The surface this antibody covered on the sporulation protein YabP, from Brockia lithotrophica, was made mostly of β-strands, with a little loop alongside. Small side chains lay among larger charged and aromatic ones, offering both room to pack and partners for hydrogen bonds.

The target sequence was: MVANAGHELALKGRKYLAVSGVVKVDRFDDEEFLVETGEGYLLIRGEGLTLRHLDVEVGDIAIEGRIDEMLYLEEGPGRERRGLFGKLFG

The binder, an antibody Fv, began as: VH: QVQLVQSGAEVKKPGASVKVSCKVSGYFFSLLIVHWVRQAPGKGLEWMGGFAVFFETPIYAQKFQGRVTMTEDTSTDTAYMELSSLRSEDTAVYYCATQSIFKSRGNGLDPWGQGTLVTVSS VL: QSVVTQPPSVSAAPGQKVTISCSGSSSDFAGYSFSWYQQLPGTAPKLLIYDNNKRASGIPDRFSGSKSGTSATLGITGLQTGDEADYYCGTWDDSRLVEVFGGGTKLTVL

Structure prediction before any mutation:
Amino acid sequence: MVANAGHELALKGRKYLAVSGVVKVDRFDDEEFLVETGEGYLLIRGEGLTLRHLDVEVGDIAIEGRIDEMLYLEEGPGRERRGLFGKLFG
Amino acid sequence: QVQLVQSGAEVKKPGASVKVSCKVSGYFFSLLIVHWVRQAPGKGLEWMGGFAVFFETPIYAQKFQGRVTMTEDTSTDTAYMELSSLRSEDTAVYYCATQSIFKSRGNGLDPWGQGTLVTVSS
Amino acid sequence: QSVVTQPPSVSAAPGQKVTISCSGSSSDFAGYSFSWYQQLPGTAPKLLIYDNNKRASGIPDRFSGSKSGTSATLGITGLQTGDEADYYCGTWDDSRLVEVFGGGTKLTVL
Repeated sequence: MVANAGHELALKGRKYLAVSGVVKVDRFDDEEFLVETGEGYLLIRGEGLTLRHLDVEVGDIAIEGRIDEMLYLEEGPGRERRGLFGKLFG
Repeated sequence: QVQLVQSGAEVKKPGASVKVSCKVSGYFFSLLIVHWVRQAPGKGLEWMGGFAVFFETPIYAQKFQGRVTMTEDTSTDTAYMELSSLRSEDTAVYYCATQSIFKSRGNGLDPWGQGTLVTVSS
Repeated sequence: QSVVTQPPSVSAAPGQKVTISCSGSSSDFAGYSFSWYQQLPGTAPKLLIYDNNKRASGIPDRFSGSKSGTSATLGITGLQTGDEADYYCGTWDDSRLVEVFGGGTKLTVL
């Protein structure tokens, strides 16, 4: 059982994204963030993305930049995630 | 640990305005709603309004509509409440208090500032 | 018009239990979450309970909260003289975007 009553998103103008319920920021660059949440992995894609705030004890992050896409991955990242990350950074 | 430090006590004449500040530290200011609550001597708590910093949006209690302005400065992590056309009935301690923009963090106001006494007398 | 009602005062002896009620005036309050605040003399309010029954950080477990329908209850066990204070309930009304406080309850520990 995965209890995650704490995961929420707030998005303003496709430029400012705040996320709660964050367990870990796995990877990020100026085009992509992969964020582990209690509701699964959240993939955020865009341009000029920067991490404005990270508090792992509270589980909050804030990302600034142009947000193009947000996608929840239903399955854990496992070994398949290495391929995805290599493609996105490669 | 989140801390709210308010500006000092003020004495004002009827018809003047007052602007109370609330400096926030220990958390990301943009993820907060800053509430303003006042308490007249010997009376209960009265909500005046709140400012959701992330959305840059004030919400004012109907009683204060037209007399109150709530603003913020994200470069100093400071919220402001300005009350105009002061009357003797506005004599009170004015508190700021915070809440997360995320409902999952709970509905309570925590923490509170130390309070700012505003005395309106002729 | 949203109104919540508290008794103006309650009292009990040290070591006893006390409850403080907070009653909503309309059926709309059945969907609302309540918070509780303690205000010691000369101090700012302090959050005790949020979301009906969750204790704020650092609040001892002798403070508890519950909700039934449109009414919320703060419970305090093992009363201490330091618990003598004013107690307020509050609720955020999402549909009207307003915070509503009860009128407060003075707790006297005799």

I'll mark heavy-chain residues H: and light-chain residues L:, numbered sequentially along each chain, and any residue without a prefix belongs to the target. Every structure and outcome here was computed, so what I say about binding describes a predicted interface that no experiment has checked.

At the start, the heavy chain made the contacts. In CDR-H1, H:Tyr27 hydrogen-bonded to Asp60, and H:Phe28 rested on His53 and Ala62. In CDR-H2, H:Phe54 covered the patch around Ala10, Tyr16 and Ala18, while H:Glu56 formed a salt bridge with Lys12. In CDR-H3, H:Phe102 lay over Glu8, Asp60 and Ala18 through Ser20, H:Lys103 and H:Ser104 made backbone hydrogen bonds to Glu8, and H:Arg105 paired with Asp60. A script then chose changes, always applying them to the best design so far, which I'll call the current lead.

We begin with H:Phe28Tyr + L:Ala56Pro, for which predicted affinity rose. Tyrosine kept an aromatic ring against His53 and Ala62, the light-chain position had no lasting contact before or after, and H:Phe54 gained a backbone hydrogen bond to Lys12. Neither change could be credited alone, and both entered the current lead.

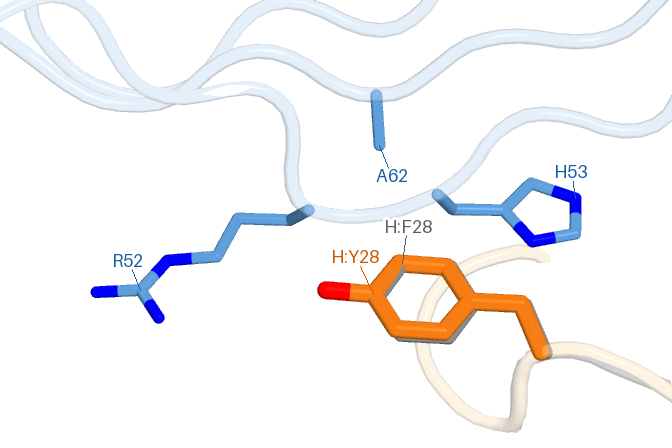
H:Phe28Tyr is shown with the old side chain in gray, the new one in orange, and the target's Arg52, His53 and Ala62 in blue. Dashes in these pictures mark polar contacts in a single prediction; the discussion ignores those that don't recur across predictions.

The next variant, H:Tyr28Pro + H:Glu56Asp, was far inferior by the score. It gave no reliable bound structure, so I can only infer why. Proline removed the aromatic ring from His53 and Ala62 and constrained the backbone, while the shorter aspartate may have struggled to reach Lys12.

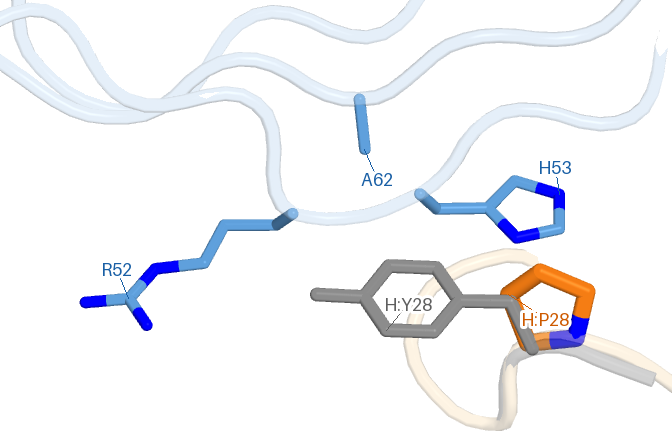
H:Tyr28Pro is laid onto the earlier design's pose beside Arg52, His53 and Ala62.

H:Tyr27Thr was predicted to be harmless, leaving the score about level. Tyrosine had touched Val58 and hydrogen-bonded to Asp60, whereas threonine made no consistent contact. Those interactions apparently added little at this stage, but with nothing gained, the current lead kept its tyrosine.

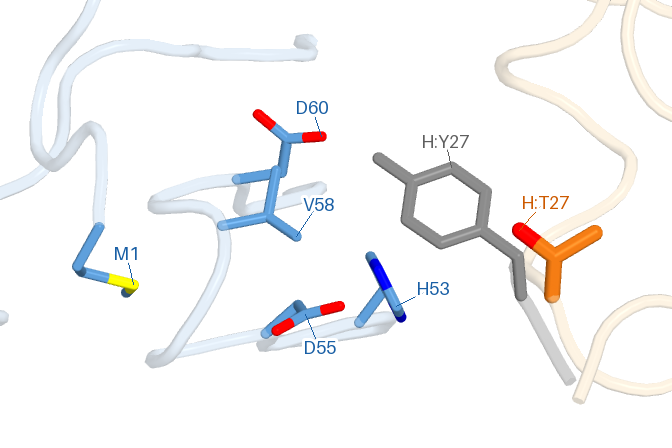
H:Tyr27Thr is shown with His53, Asp55, Val58 and Asp60.

In CDR-H3, H:Arg105Ile was predicted to be helpful and was carried forward. Arginine had formed a salt bridge with Asp60, leaned on Val58 and hydrogen-bonded to its backbone. Isoleucine gave up the polar bonds and nestled against Ser20, Val58 and Asp60. Meanwhile H:Tyr27 and H:Leu31 reached His53, and H:Phe102 reached Leu9. Surface salt bridges compete with water, so trading one for closer packing may have been worthwhile.

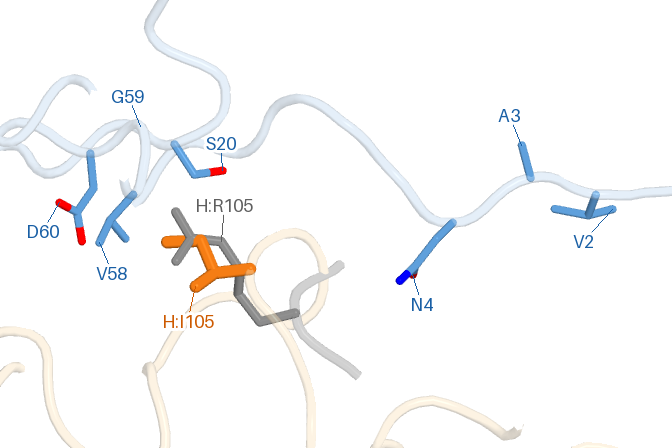
H:Arg105Ile is shown among target residues including Ser20, Val58 and Asp60.

With H:Ser30Met, predicted affinity fell. Serine had held no regular contact, while methionine reached Tyr16 and the binder shifted. Some packing appeared elsewhere, including H:Leu31 on Ala62, but H:Tyr27 lost Val58 and its hydrogen bond to Asp60, and H:Tyr28 left His53. The new contacts seemed to be worth less than those they displaced.

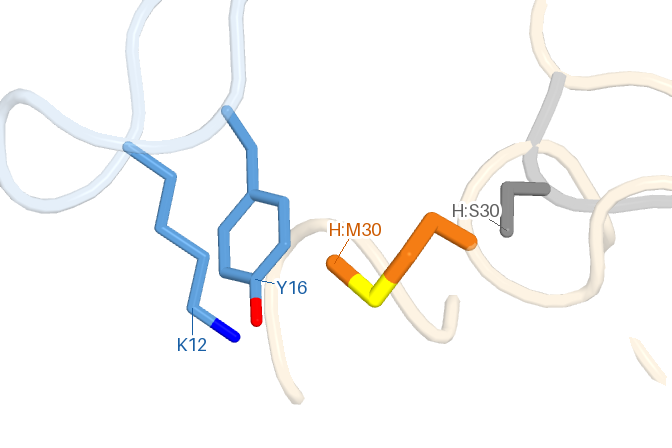
H:Ser30Met is shown near Lys12 and Tyr16.

H:Ile105Met was predicted to be very harmful. Isoleucine had fitted against Ser20, Val58 and Asp60, but with methionine the binder could not be placed with confidence. Since arginine had also been inferior, a compact, branched shape may have mattered, although that does not explain why methionine fared so badly where arginine had been tolerated.

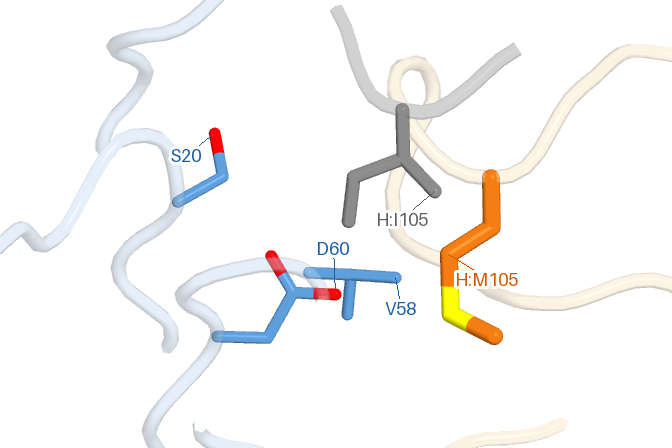
H:Ile105Met is shown with Ser20, Val58 and Asp60.

For H:Tyr28Asn + H:Ser104Gly, predicted affinity fell steeply, and no dependable complex emerged. The tyrosine had by now spanned Arg52, His53 and Ala62, a lot for asparagine to cover. The serine had touched Gly6 and hydrogen-bonded to Glu8 and Ser20, and glycine would remove its hydroxyl and loosen the loop. Either change could have been responsible.

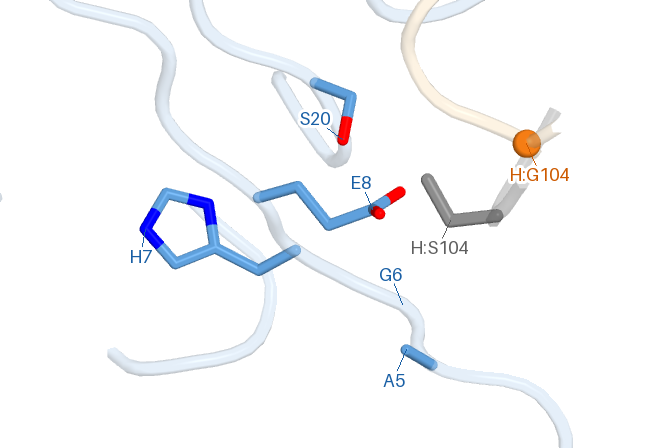
H:Ser104Gly is laid onto the earlier design's pose near Gly6, Glu8 and Ser20.

Then came H:Tyr27Asn, which was greatly inferior by the score and left the binding position uncertain. Tyrosine had been lying against His53, Val58 and Asp60, with a hydrogen bond to the last. Why had threonine been tolerated? Perhaps the ring mattered more once it reached His53, or perhaps asparagine suited this loop less well.

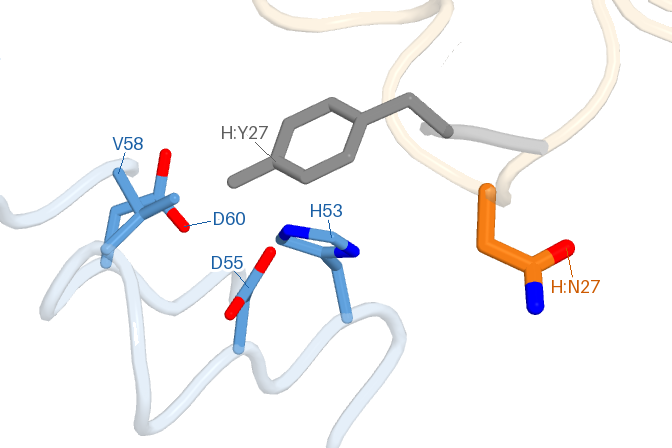
H:Tyr27Asn is shown with His53, Asp55, Val58 and Asp60.

H:Phe102Ile brought a large fall in predicted affinity. Phenylalanine had spread across Glu8 through Ala10 and Ala18 through Ser20, and the variant had no convincing bound arrangement. Isoleucine was still hydrophobic, but it probably could not cover those strands as a broad, flat ring did.

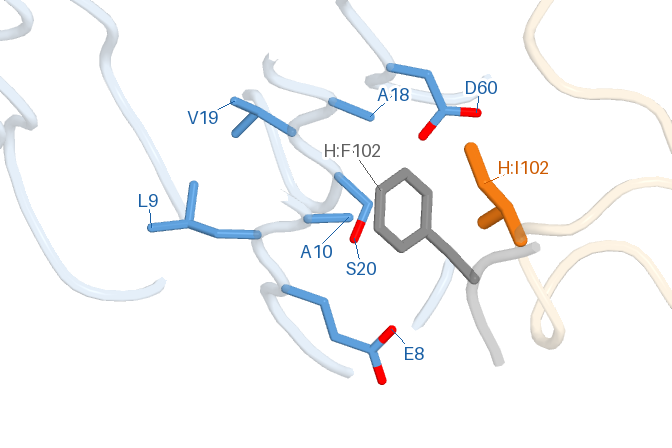
H:Phe102Ile is shown with Glu8 through Ala10, Ala18 through Ser20, and Asp60.

Over in CDR-L3, L:Trp92Ser was superior by the score and joined the current lead. Neither residue kept in contact with the target, so the contacts did not explain the gain.

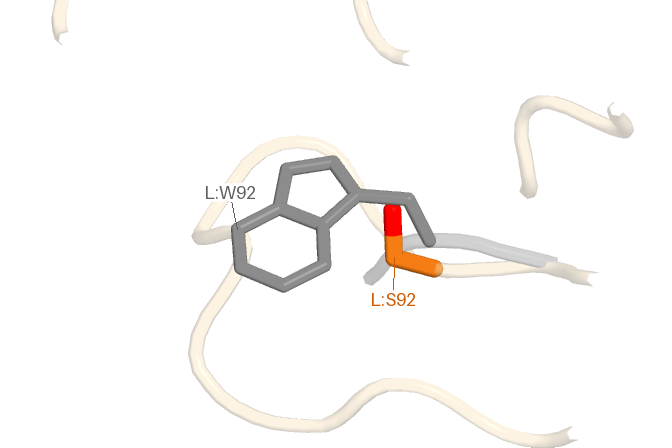
L:Trp92Ser is shown with no target residue close enough to draw.

With H:Ala52Asn, in CDR-H2, predicted affinity rose, and this change was kept too. The position made no stable target contact either way, but H:Leu31 gained packing against Ala62, and H:Phe54 against Leu17. That suggested an indirect effect, perhaps through loop shape.

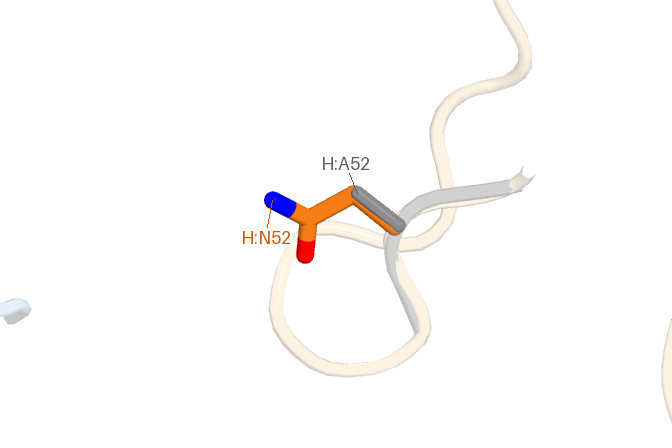
H:Ala52Asn is shown without any target residue in drawing range.

The pair H:Tyr28Pro + H:Ser104Val was predicted to be severely harmful, with no trustworthy placement on the target. Proline took away the aromatic cover for Arg52, His53 and Ala62. Valine put a branched, nonpolar group where serine had hydrogen-bonded to Glu8 and Ser20. Both were plausible costs, and they could not be separated.

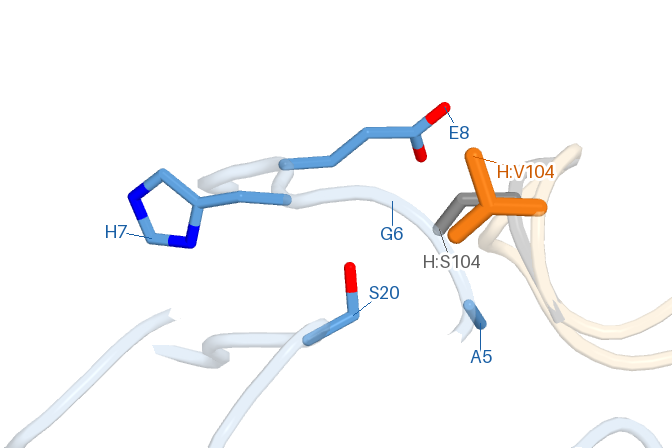
H:Ser104Val is shown with Ala5 through Glu8 and with Ser20.

H:Phe102Thr + H:Ser104Gly scored far below the current lead. No bound structure could be relied on, but the pair had stripped CDR-H3 of the ring that lay across the strands and of the hydroxyl beside Glu8 and Ser20. Packing and hydrogen bonding may both have suffered.

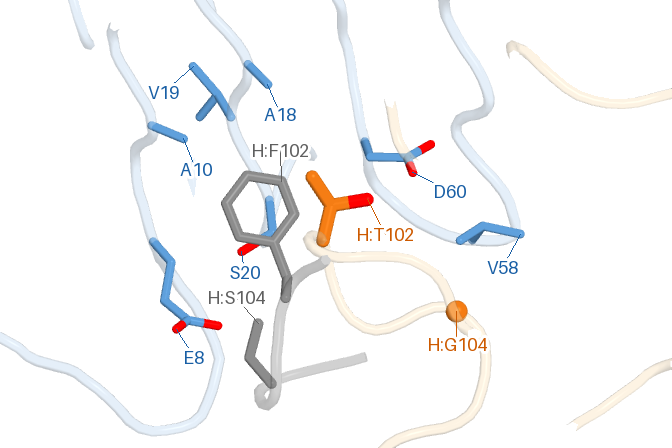
H:Phe102Thr + H:Ser104Gly is laid onto the earlier design's pose near Glu8, Ala10, Ala18 and Ser20.

When H:Tyr27Asn was tried again on the updated current lead, predicted affinity fell, though less steeply than before. Tyrosine had hydrogen-bonded to His53 and Asp60 while resting on His53 and Val58. Asparagine kept none of this, presumably for lack of reach, and H:Phe54 also lost Leu17.

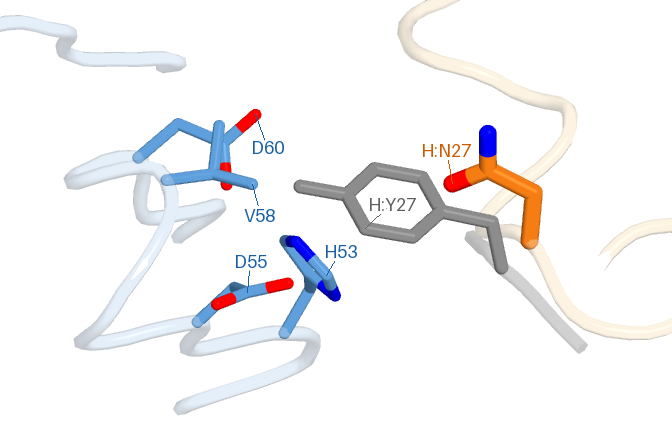
H:Tyr27Asn is shown beside His53, Asp55, Val58 and Asp60.

H:Tyr28Pro + H:Ser30Leu was far inferior by the score. Proline retained His53 but lost Arg52 and Ala62, while leucine made a new contact with Tyr16. H:Tyr27 lost Val58 and its hydrogen bond to His53, and H:Leu31 came off Asp60. As with methionine, reaching Tyr16 accompanied a disturbed CDR-H1, though here proline might have been the cause.

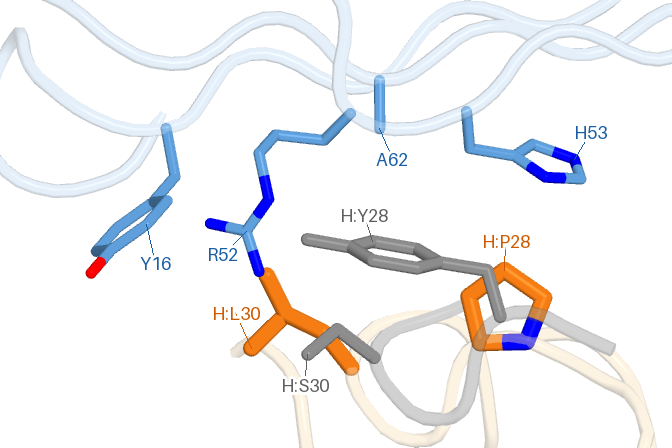
H:Tyr28Pro + H:Ser30Leu is shown with Tyr16, Arg52, His53 and Ala62.

With H:Tyr28His + H:Leu31Thr, predicted affinity fell sharply, and the model settled on no credible complex. Histidine offered Arg52, His53 and Ala62 a smaller, more polar ring, and threonine shortened a side chain that had rested on His53, Asp60 and Ala62. Together they may have left that patch too thinly covered.

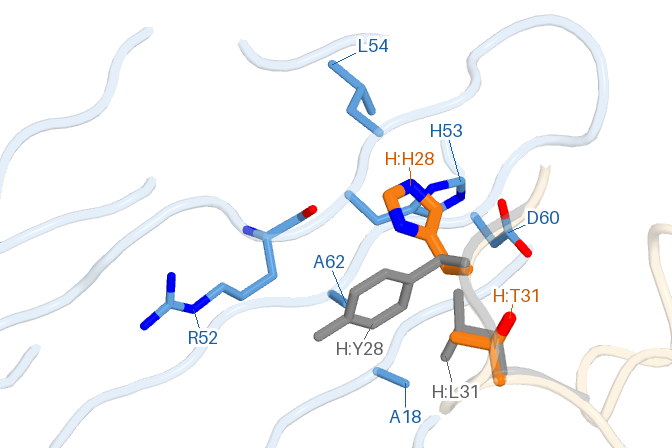
H:Tyr28His + H:Leu31Thr is laid onto the earlier design's pose near Arg52, His53, Asp60 and Ala62.

H:Tyr28Arg, on its own, was predicted to be highly harmful. Arginine still touched Arg52 and His53, and even hydrogen-bonded to the backbone of Arg52, but it lost Ala62 and brought its positive charge close to that of Arg52. H:Tyr27 again lost Val58 and its bond to His53, and H:Leu31 lost Asp60. Repulsion and poorer packing probably outweighed the new bond.

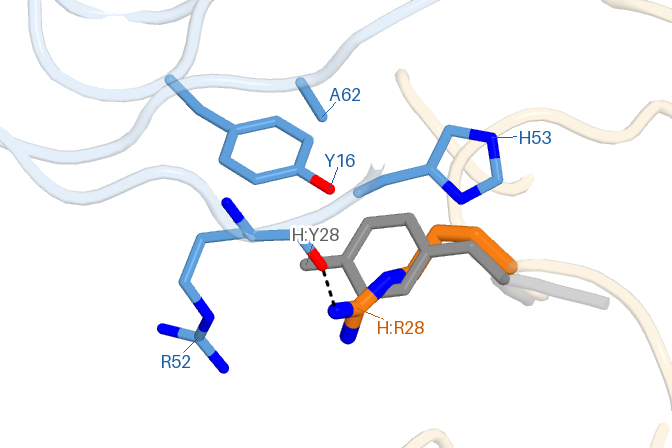
H:Tyr28Arg is shown with Tyr16, Arg52, His53 and Ala62.

So the best design overall carried H:Phe28Tyr + H:Ala52Asn + H:Arg105Ile + L:Ala56Pro + L:Trp92Ser. It was far superior to the start by the score, and its interface was predicted with confidence.

Its sequence was: VH: QVQLVQSGAEVKKPGASVKVSCKVSGYYFSLLIVHWVRQAPGKGLEWMGGFNVFFETPIYAQKFQGRVTMTEDTSTDTAYMELSSLRSEDTAVYYCATQSIFKSIGNGLDPWGQGTLVTVSS VL: QSVVTQPPSVSAAPGQKVTISCSGSSSDFAGYSFSWYQQLPGTAPKLLIYDNNKRPSGIPDRFSGSKSGTSATLGITGLQTGDEADYYCGTSDDSRLVEVFGGGTKLTVL

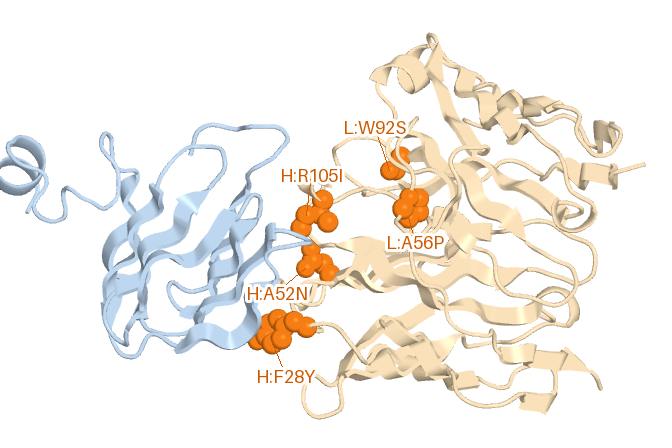
The whole final complex is shown with the target in pale blue, the binder in pale orange, and the side chains that differ from the start as orange spheres.

What, then, did this target want from a binder? The predictions favored aromatic rings across its strands: H:Phe102 over Glu8 through Ala10 and Ala18 through Ser20, and H:Tyr28 over Arg52, His53 and Ala62. Beside Val58 and Asp60 they favored compact, branched H:Ile105 and, in the later designs, tyrosine over asparagine at H:27. Hydrophobic H:Leu31 and small, hydrogen-bonding H:Ser104 looked worth keeping, although neither was changed alone. H:Phe54, H:Phe55 and H:Glu56 held the region around Lys12, and H:Lys103 made a backbone bond to Glu8, but their individual worth went untested. Away from direct contact, the predictions preferred H:Asn52 and L:Ser92.

They argued against positive charge at H:28, pairs that put proline or a smaller polar residue there, a bulky hydrophobic side chain at H:30, methionine at H:105, and removing the ring at H:102. Above all, they favored close packing that preserved the neighboring contacts, even at the price of a salt bridge.